Fitting an antibody Fv to a DNA-binding response regulator

The chemical problem here is that greasy and charged groups sit side by side. The site mixes leucines and phenylalanines with aspartates and an arginine, so a binder must cover nonpolar surface without stranding polar groups. The target is a DNA-binding response regulator from the Terrabacteria group, possibly just one domain of it.

Target sequence: MTATLNGEEIALTTREFSILDRLLSYPKQVFSRAQLMDEFWDSADAGNLRAVDVYITKLRQKLADCMDFDIVTVRGIGYKVVPR

Starting Fv: VH: DVQLQESGPSLVKPSQTLSLTCSVTGDSSAEWYWSWIRKFPGNRLEYMGYVVDVSFTFYNPSLKSRISITRDTSKNQYYLDLNSVTTEDTATYYCANGPGRYWGQGTLVTVSA VL: DIVLTQSPATLSVTPGNSVSLSCRASQSVSNHLHWYQQKSHESPRLLIKFASTLESGIPSRFSGSGSGTDFTLSINSVETEDFGMYFCQQDSNFPYTFGGGTKLEIK

Structure prediction before any mutation:
């Protein structure tokens, strides 16, 4: 998948890309772990909501130099993207 | 409400770079990612990519080595550069906000020798 | 890329009658399917978002249904202003893709 940050290509897996793209498409909207699991994991993988947390952590690491937005944890609810 | 307006050349020669500007007016404070979409002859639409603010972009893989989308916040404009064009890049080019609520009027760009 | 197949390619209708337009996705897009109208010499206009939510300002004769891979746009009692092209678009997975369109024309 093709993404750039500060003019440099960054490598995202298909699932990382899809999660990030979904969050970016609806800024300030909170997506629960269940919502993200339902959309981006197969039914055979359903139920392991911690997998969502792992992907958010990977995205935060890959986007550490991003100046435009943050992935924010909304405790007890889920994740959102907010503009800086 | 947000208004988008494309500007740039209507004719580009093969092998050159197609460069377009989208001027954004109105209250754009709720909008934060900006896209380019093109419509080929025969009504086929292609989503080209988007930029988030100034530094983060997603590009359609079919265009990845040829496309650049950038934004100048001081002018409230964003830009499309498409390198090494061929006649197959002849299309009507639209700027749009990311979710596609607001579209420009579109500008026809013909690639011809 | 997710392929969206629209049918029929052309639909001829007498004003006052109702029609349904089909959009089928090559894989599930959940409810991330949107419908646009484009009249001659105009830019696309969003009609339905998220499969079934009517965009503000769009007449209530338009409605959408479906989830997953099969989606329908319905126009109840077609008016002369409704003729033109209709496109479905998915934003479930990048790159976002559009259907090939259905031309709605006067019979």
């Amino acid at each position: 998948m093709t993404a750039t940050l500060n003019g440099e290509e960054i490598a995202l897996t298909t699932r990382e890309f899809s999660i990030l793209d979904r969050l970016l498409s609806y800024p300030k909207q909170v997506f629960s772990r269940a919502q993200l699991m339902d959309e981006f994991w197969d039914s055979a993988d359903a139920g392991n909501l911690r997998a969502v947390d792992v992907y958010i952590t990977k995205l935060r690491q890959k986007l550490a130099d991003c100046m435009d937005f943050d992935i924010v944890t909304v405790r007890g609810i889920g994740y959102k993207v907010v503009p800086r | 409400d947000v208004q988008l307006q494309e500007s740039g050349p209507s004719l580009v020669k093969p092998s050159q770079t197609l460069s377009l500007t989208c001027s954004v007016t109105g209250d754009s404070s709720a909008e934060w990612y900006w896209s380019w979409i093109r419509k080929f002859p025969g009504n086929r639409l292609e989503y080209m990519g988007y930029v988030v603010d100034v530094s983060f972009t997603f590009y359609n893989p079919s265009l990845k080595s040829r496309i650049s989308i950038t934004r100048d916040t001081s002018k409230n404009q964003y830009y499309l550069d498409l390198n090494s064009v061929t006649t197959e890049d002849t299309a009507t080019y639209y700027c749009a906000n990311g979710p596609g609520r607001y579209w420009g009027q579109g500008t026809l760009v013909t690639v011809s020798a | 890329d997710i392929v969206l197949t629209q049918s029929p390619a052309t639909l001829s209708v007498t004003p006052g009658n109702s029609v349904s337009l089909s959009c089928r996705a090559s894989q599930s897009v959940s409810n991330h399917l949107h419908w646009y109208q484009q009249k001659s010499h105009e830019s696309p206009r969003l009609l339905i978002k998220f499969a079934s939510t009517l965009e503000s300002g769009i007449p209530s004769r338009f409605s959408g249904s479906g989830s997953g891979t099969d989606f329908t746009l319905s126009i109840n009692s077609v008016e002369t202003e409704d003729f033109g092209m209709y496109f479905c678009q998915q934003d479930s997975n990048f790159p976002y893709t559009f259907g090939g369109g259905t031309k709605l024309e006067i019979k």

All structures and binding effects below come from computer prediction, not from bench experiments. Numbering is sequential along each chain rather than by an antibody scheme. Each trial is compared with the template, meaning the best design up to that point.

1. Light-chain F50Y is flagged as a probable no-op for predicted affinity. This CDR-L2 ring rests against target Tyr26 with or without the hydroxyl, which finds no hydrogen-bond partner on the target. The template keeps Phe.

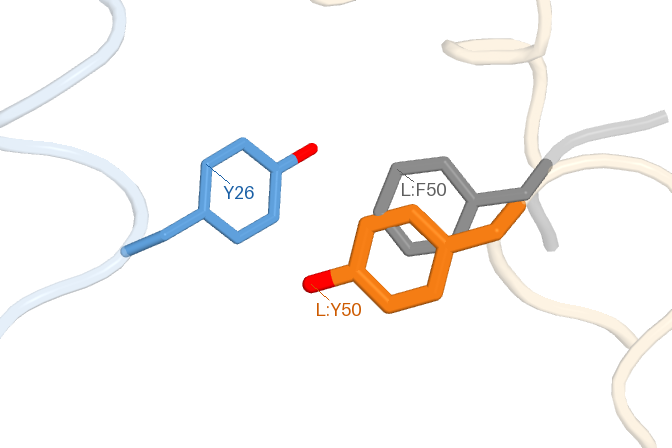
Light-chain F50Y beside target Tyr26, with the old side chain gray, the new one orange and target residues blue. Each close-up shows one of several predicted models, with close polar atoms joined by dashes; the text goes by what most predictions agree on, which may be fewer bonds.

2. If the binder takes on heavy-chain Y33H, its predicted engagement will likely be preserved. In CDR-H1, Tyr33 touches and hydrogen-bonds to target Ser25, whereas His leans on target Leu24. One contact seems to pay for the other, and Tyr stays.

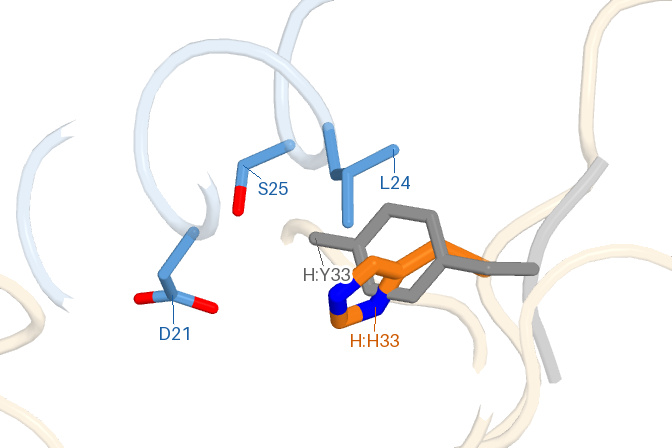
Heavy-chain Y33H with target Asp21, Leu24 and Ser25.

3. Compared with the template, the binder carrying heavy-chain F56M and light-chain S92L shows about the same predicted affinity. Phe56 in CDR-H2 fills a hydrophobic pocket on the target. Flexible, nonpolar Met keeps the contacts with Leu5, Ile10, Leu63 and Phe69 but loses Ala3, Leu20 and Leu24. In CDR-L3, Leu92 lies against target Arg22, where Ser made a backbone hydrogen bond. The two effects could be offsetting, and neither replacement is kept.

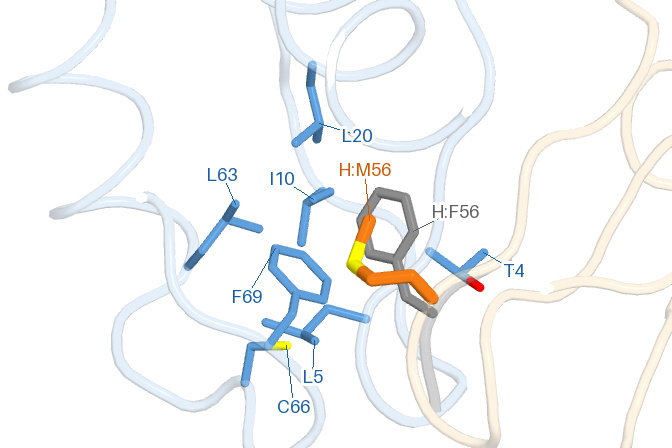
Heavy-chain F56M among target Leu5, Ile10, Leu20, Leu63 and Phe69.

4. Heavy-chain F58H is predicted to weaken binding. This CDR-H2 Phe covers target Ala3, Leu12, Phe17, Leu20 and Asp21. His loses both leucines and hydrogen-bonds to Asp21, while light-chain Tyr96 loses its own bond to that carboxylate. A polar ring probably suits this largely greasy patch poorly, so Phe stays.

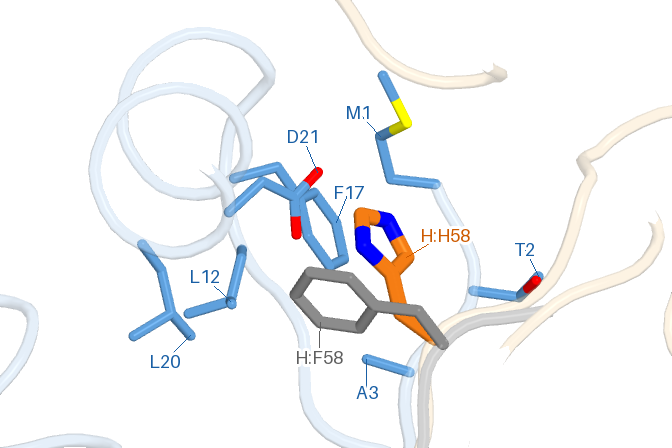
Heavy-chain F58H with target Ala3, Leu12, Phe17, Leu20 and Asp21.

5. The check on heavy-chain F56G returns a large drop in predicted affinity. No reliable bound arrangement emerges, so there are no new contacts to read. Gly would leave the pocket empty and loosen the loop, which suggests that the bulk of Phe or Met anchors the interface. The replacement is dropped.

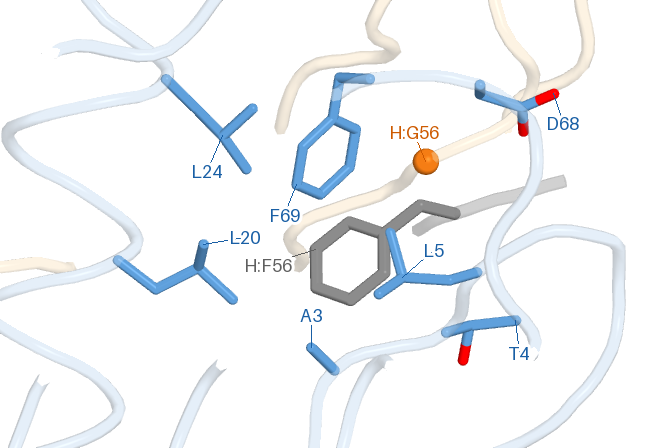
Heavy-chain F56G with target Ala3, Leu5, Leu20, Leu24 and Phe69.

6. Heavy-chain V54G earns a neutral flag for predicted affinity. Val54 in CDR-H2 hydrogen-bonds to target Asp68 through its backbone, while Gly only grazes that residue. The Val side chain apparently contributes little, and the template is unchanged.

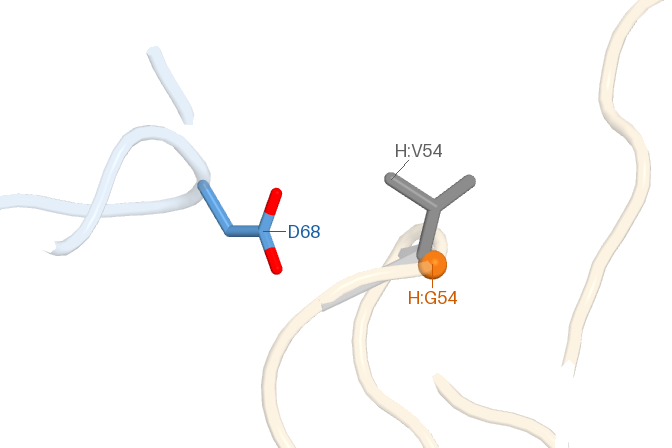
Heavy-chain V54G next to target Asp68.

7. With heavy-chain T57I, modelled engagement will likely hold steady. Ile cannot make the side-chain hydrogen bond to target Thr4, but the backbone-to-backbone bond survives. Both residues are beta-branched, which suits pairing with a target strand, and the backbone seems to be what counts. Thr stays.

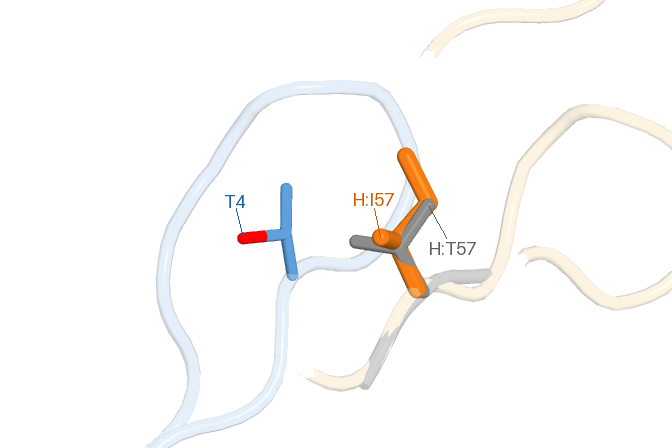
Heavy-chain T57I alongside target Thr4.

8. Relative to the template, heavy-chain W32F shows a gain in predicted affinity. In CDR-H1, Trp32 sits against target Leu24, Pro27, Phe69, Val81 and Pro83 and hydrogen-bonds to the Leu24 backbone. Phe gives up that bond but touches all five residues, and CDR-H2 rearranges its bonds to target Asn6 and Asp68. The smaller ring may settle more comfortably into this nonpolar patch. This becomes the template.

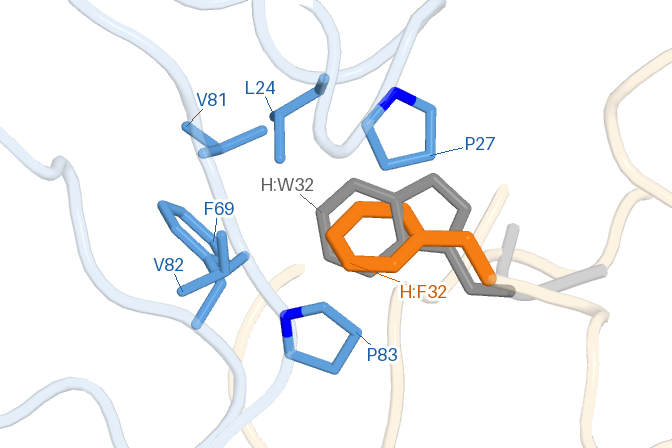
Heavy-chain W32F with target Leu24, Pro27, Phe69, Val81 and Pro83.

9. Heavy-chain Y33R has no clear effect on predicted binding. Tyr33 now only touches target Ser25. Arg hydrogen-bonds to it, contacts target Leu24 and forms a salt bridge with target Asp21. The cost of desolvating and ordering a long charged side chain may cancel those gains, and Tyr remains.

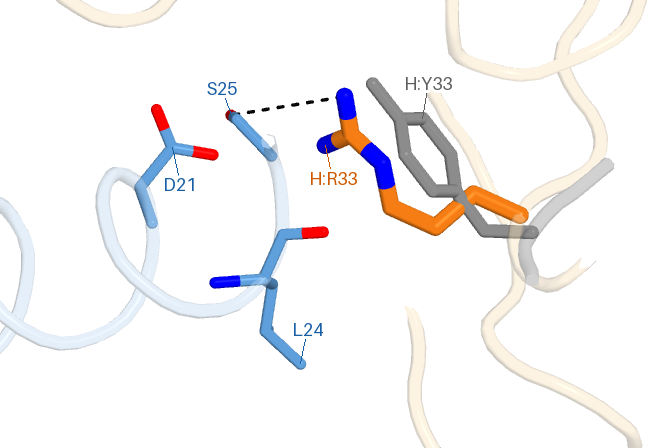
Heavy-chain Y33R near target Asp21, Leu24 and Ser25.

10. Heavy-chain V52Y with light-chain S92W checks out far lower in predicted affinity. In CDR-H2, Val52 touches target Asp68 and Phe69. Tyr reaches Leu24 and Phe69, while heavy-chain Phe32 loses both of those and Val81. Trp92 trades the backbone bond to target Arg22 for contact with target Glu39. Crowding of Phe32 by Tyr is a plausible cause, but neither replacement is tested alone. Both are discarded.

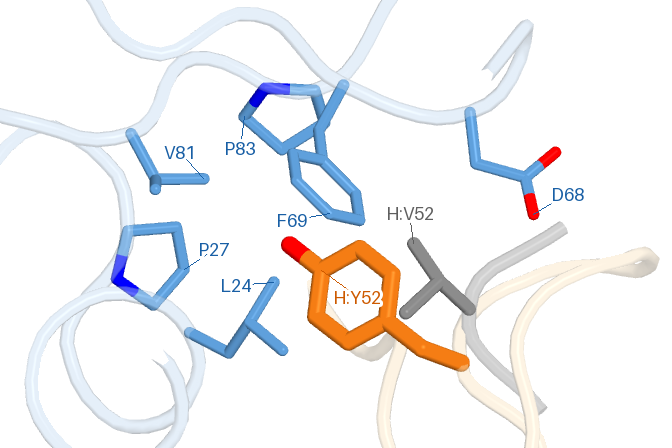
Heavy-chain V52Y with target Leu24, Asp68, Phe69 and Val81.

11. The flag on heavy-chain T57I plus light-chain Y96R reads little change in predicted affinity. Ile57 keeps the backbone pairing with target Thr4, though heavy-chain Tyr59 loses its backbone bond to target Thr2. In CDR-L3, Tyr96 hydrogen-bonds to target Asp21 and Ser25, and Arg keeps the Ser25 bond while forming a salt bridge with Asp21. The pair is not adopted.

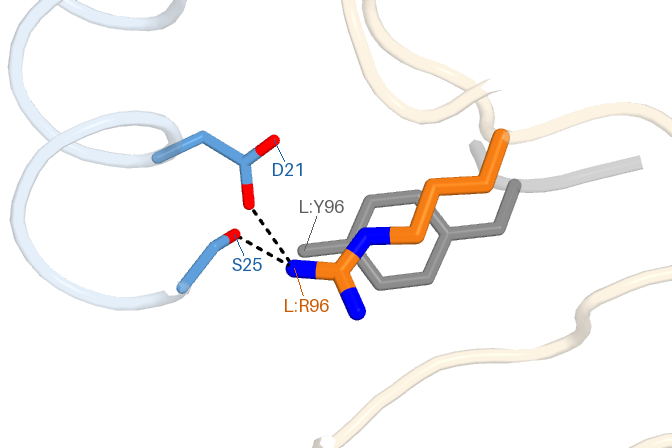
Light-chain Y96R facing target Asp21 and Ser25.

12. If the binder takes on light-chain Y96R alone, its predicted engagement will likely be enhanced. Arg again bonds to target Ser25, but this model shows no salt bridge with Asp21, so the contacts do not fully explain the gain. A positive charge near that carboxylate may still help, and T57I may have masked the benefit in trial 11. Arg96 joins the template.

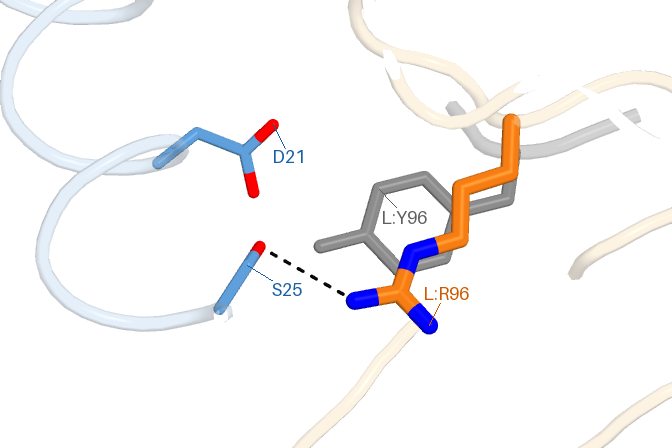
Light-chain Y96R, as a single replacement, with target Asp21 and Ser25.

13. Against the template, heavy-chain Y33L with heavy-chain F58A shows higher predicted affinity. Leu33 swaps the Tyr contacts with target Ser25 for nonpolar contact with target Leu24. Ala58 keeps only target Phe17 from the patch that Phe covered. Meanwhile, CDR-H2 regains hydrogen bonds to target Asn6 and Asp68. Shedding two rings may let the loop seat better, but the credit cannot be divided. Both are carried forward.

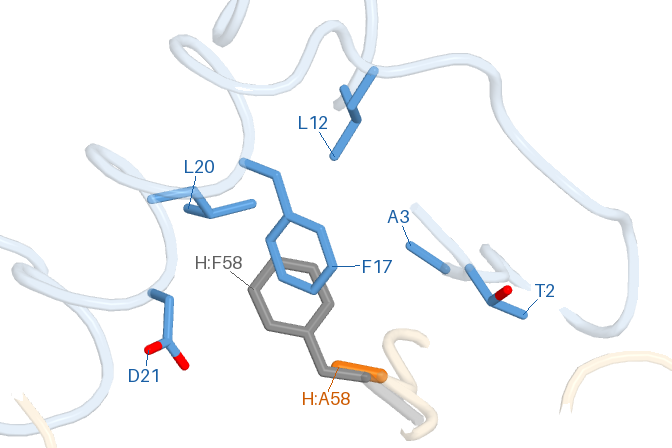
Heavy-chain F58A with target Ala3, Leu12, Phe17, Leu20 and Asp21.

14. Heavy-chain F32I is expected to weaken binding. Ile still touches target Pro27 and Pro83 but loses Leu24, Phe69 and Val81. Being hydrophobic is apparently not enough here, since a short, branched side chain cannot span the patch as Phe or Trp does. Phe stays.

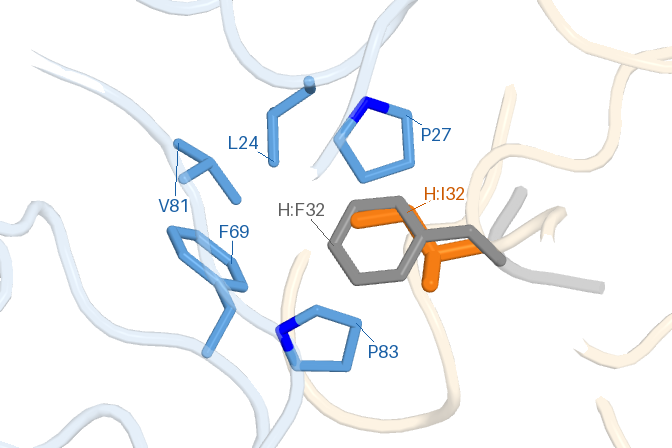
Heavy-chain F32I among target Leu24, Pro27, Phe69, Val81 and Pro83.

15. The readout for heavy-chain D53L is roughly flat in predicted affinity. Asp53 in CDR-H2 puts a negative charge near target Asp68, yet also bonds to it through the backbone. Leu removes the repulsion and reaches target Pro83 but loses that bond. The trade looks even, and Asp remains.

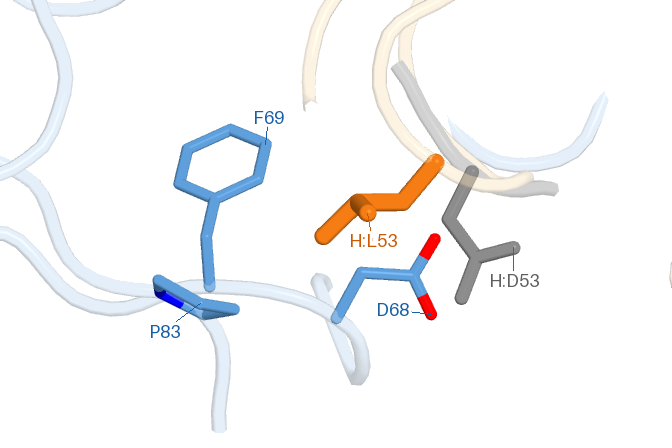
Heavy-chain D53L with target Asp68, Phe69 and Pro83.

16. Light-chain H32N is flagged for a predicted affinity loss. His32 in CDR-L1 lies against target Arg22 and hydrogen-bonds to it. Asn does both and adds a bond to target Glu39, so the local contacts do not explain the loss. Heavy-chain contacts with target Leu24 and Asp68 slip, perhaps reflecting a shifted fit. His is retained.

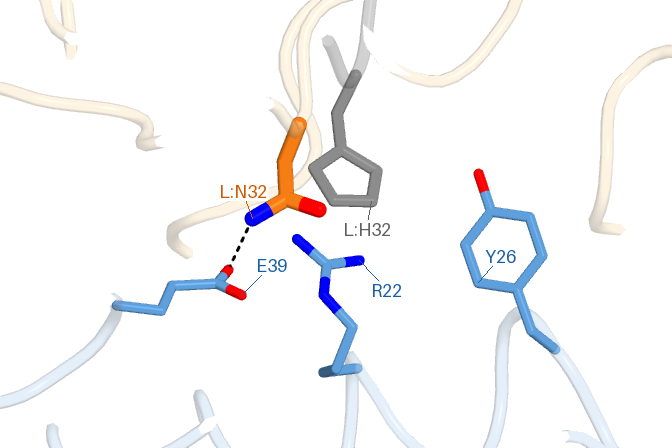
Light-chain H32N near target Arg22, Tyr26 and Glu39.

17. Should the binder take on light-chain H32R, its modelled engagement will likely be impaired. Arg still touches target Arg22, but the hydrogen bond is gone and two positive charges now sit together. Repulsion is a reasonable inference, though the Asn result suggests that the shape of the His ring matters too. The template keeps His.

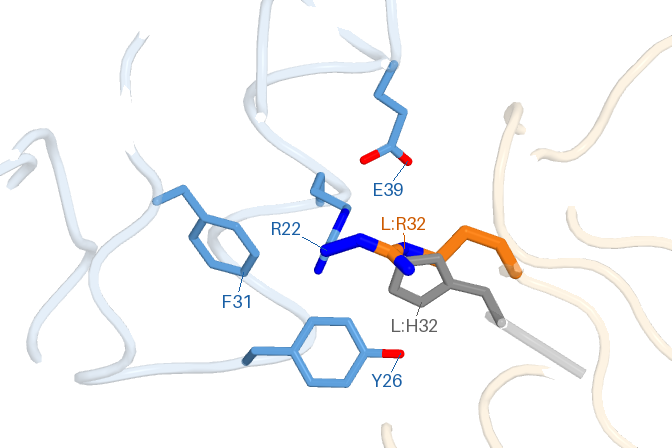
Light-chain H32R near target Arg22, Tyr26 and Glu39.

18. Next to the template, heavy-chain A58S shows a loss of predicted affinity. Ser touches target Phe17 just as Ala does, while light-chain Phe94 loses contact with target Asp21. The hydroxyl gains no bond to the target and may be costly to bury, consistent with polar His faring poorly here. Ala stays.

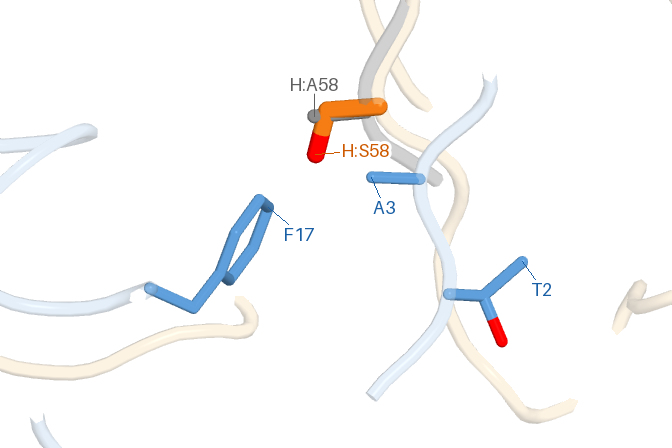
Heavy-chain A58S with target Thr2, Ala3 and Phe17.

The best design overall comes from trial 13 and carries heavy-chain W32F, Y33L and F58A plus light-chain Y96R. Its predicted binding is far better than that of the starting Fv, and its confidently modelled interface includes the salt bridge from light-chain Arg96 to target Asp21.

Final Fv: VH: DVQLQESGPSLVKPSQTLSLTCSVTGDSSAEFLWSWIRKFPGNRLEYMGYVVDVSFTAYNPSLKSRISITRDTSKNQYYLDLNSVTTEDTATYYCANGPGRYWGQGTLVTVSA VL: DIVLTQSPATLSVTPGNSVSLSCRASQSVSNHLHWYQQKSHESPRLLIKFASTLESGIPSRFSGSGSGTDFTLSINSVETEDFGMYFCQQDSNFPRTFGGGTKLEIK

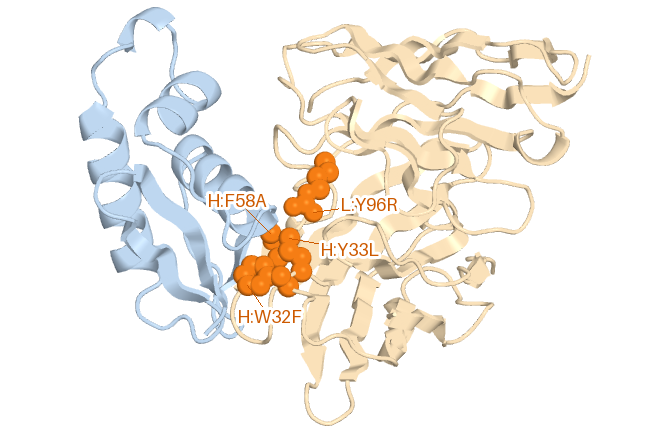
The whole final complex, with the target pale blue, the binder pale orange and side chains that differ from the start as orange spheres.

So what does this target want? The predictions favor two hydrophobic anchors on the heavy chain. Position 56 needs a bulky nonpolar side chain, Phe or possibly Met, in the pocket around target Leu5, Ile10, Leu63 and Phe69. Position 32 needs an aromatic ring, preferably Phe, across target Leu24, Pro27, Phe69, Val81 and Pro83. Heavy-chain Leu33 and Ala58 are favored as a pair, while heavy-chain residues 55, 57 and 59 supply backbone bonds to target Asn6, Thr4 and Thr2. On the light chain, the models prefer Arg96 facing target Asp21 and Ser25, and His32 against target Arg22.

Light-chain 50 and heavy-chain 53 and 54 tolerate the replacements tried, without gaining from them. The predictions argue against emptying the pocket at heavy-chain 56, using Ile at heavy-chain 32, putting polar side chains at heavy-chain 58, placing Asn or Arg at light-chain 32, and combining large rings at heavy-chain 52 and light-chain 92.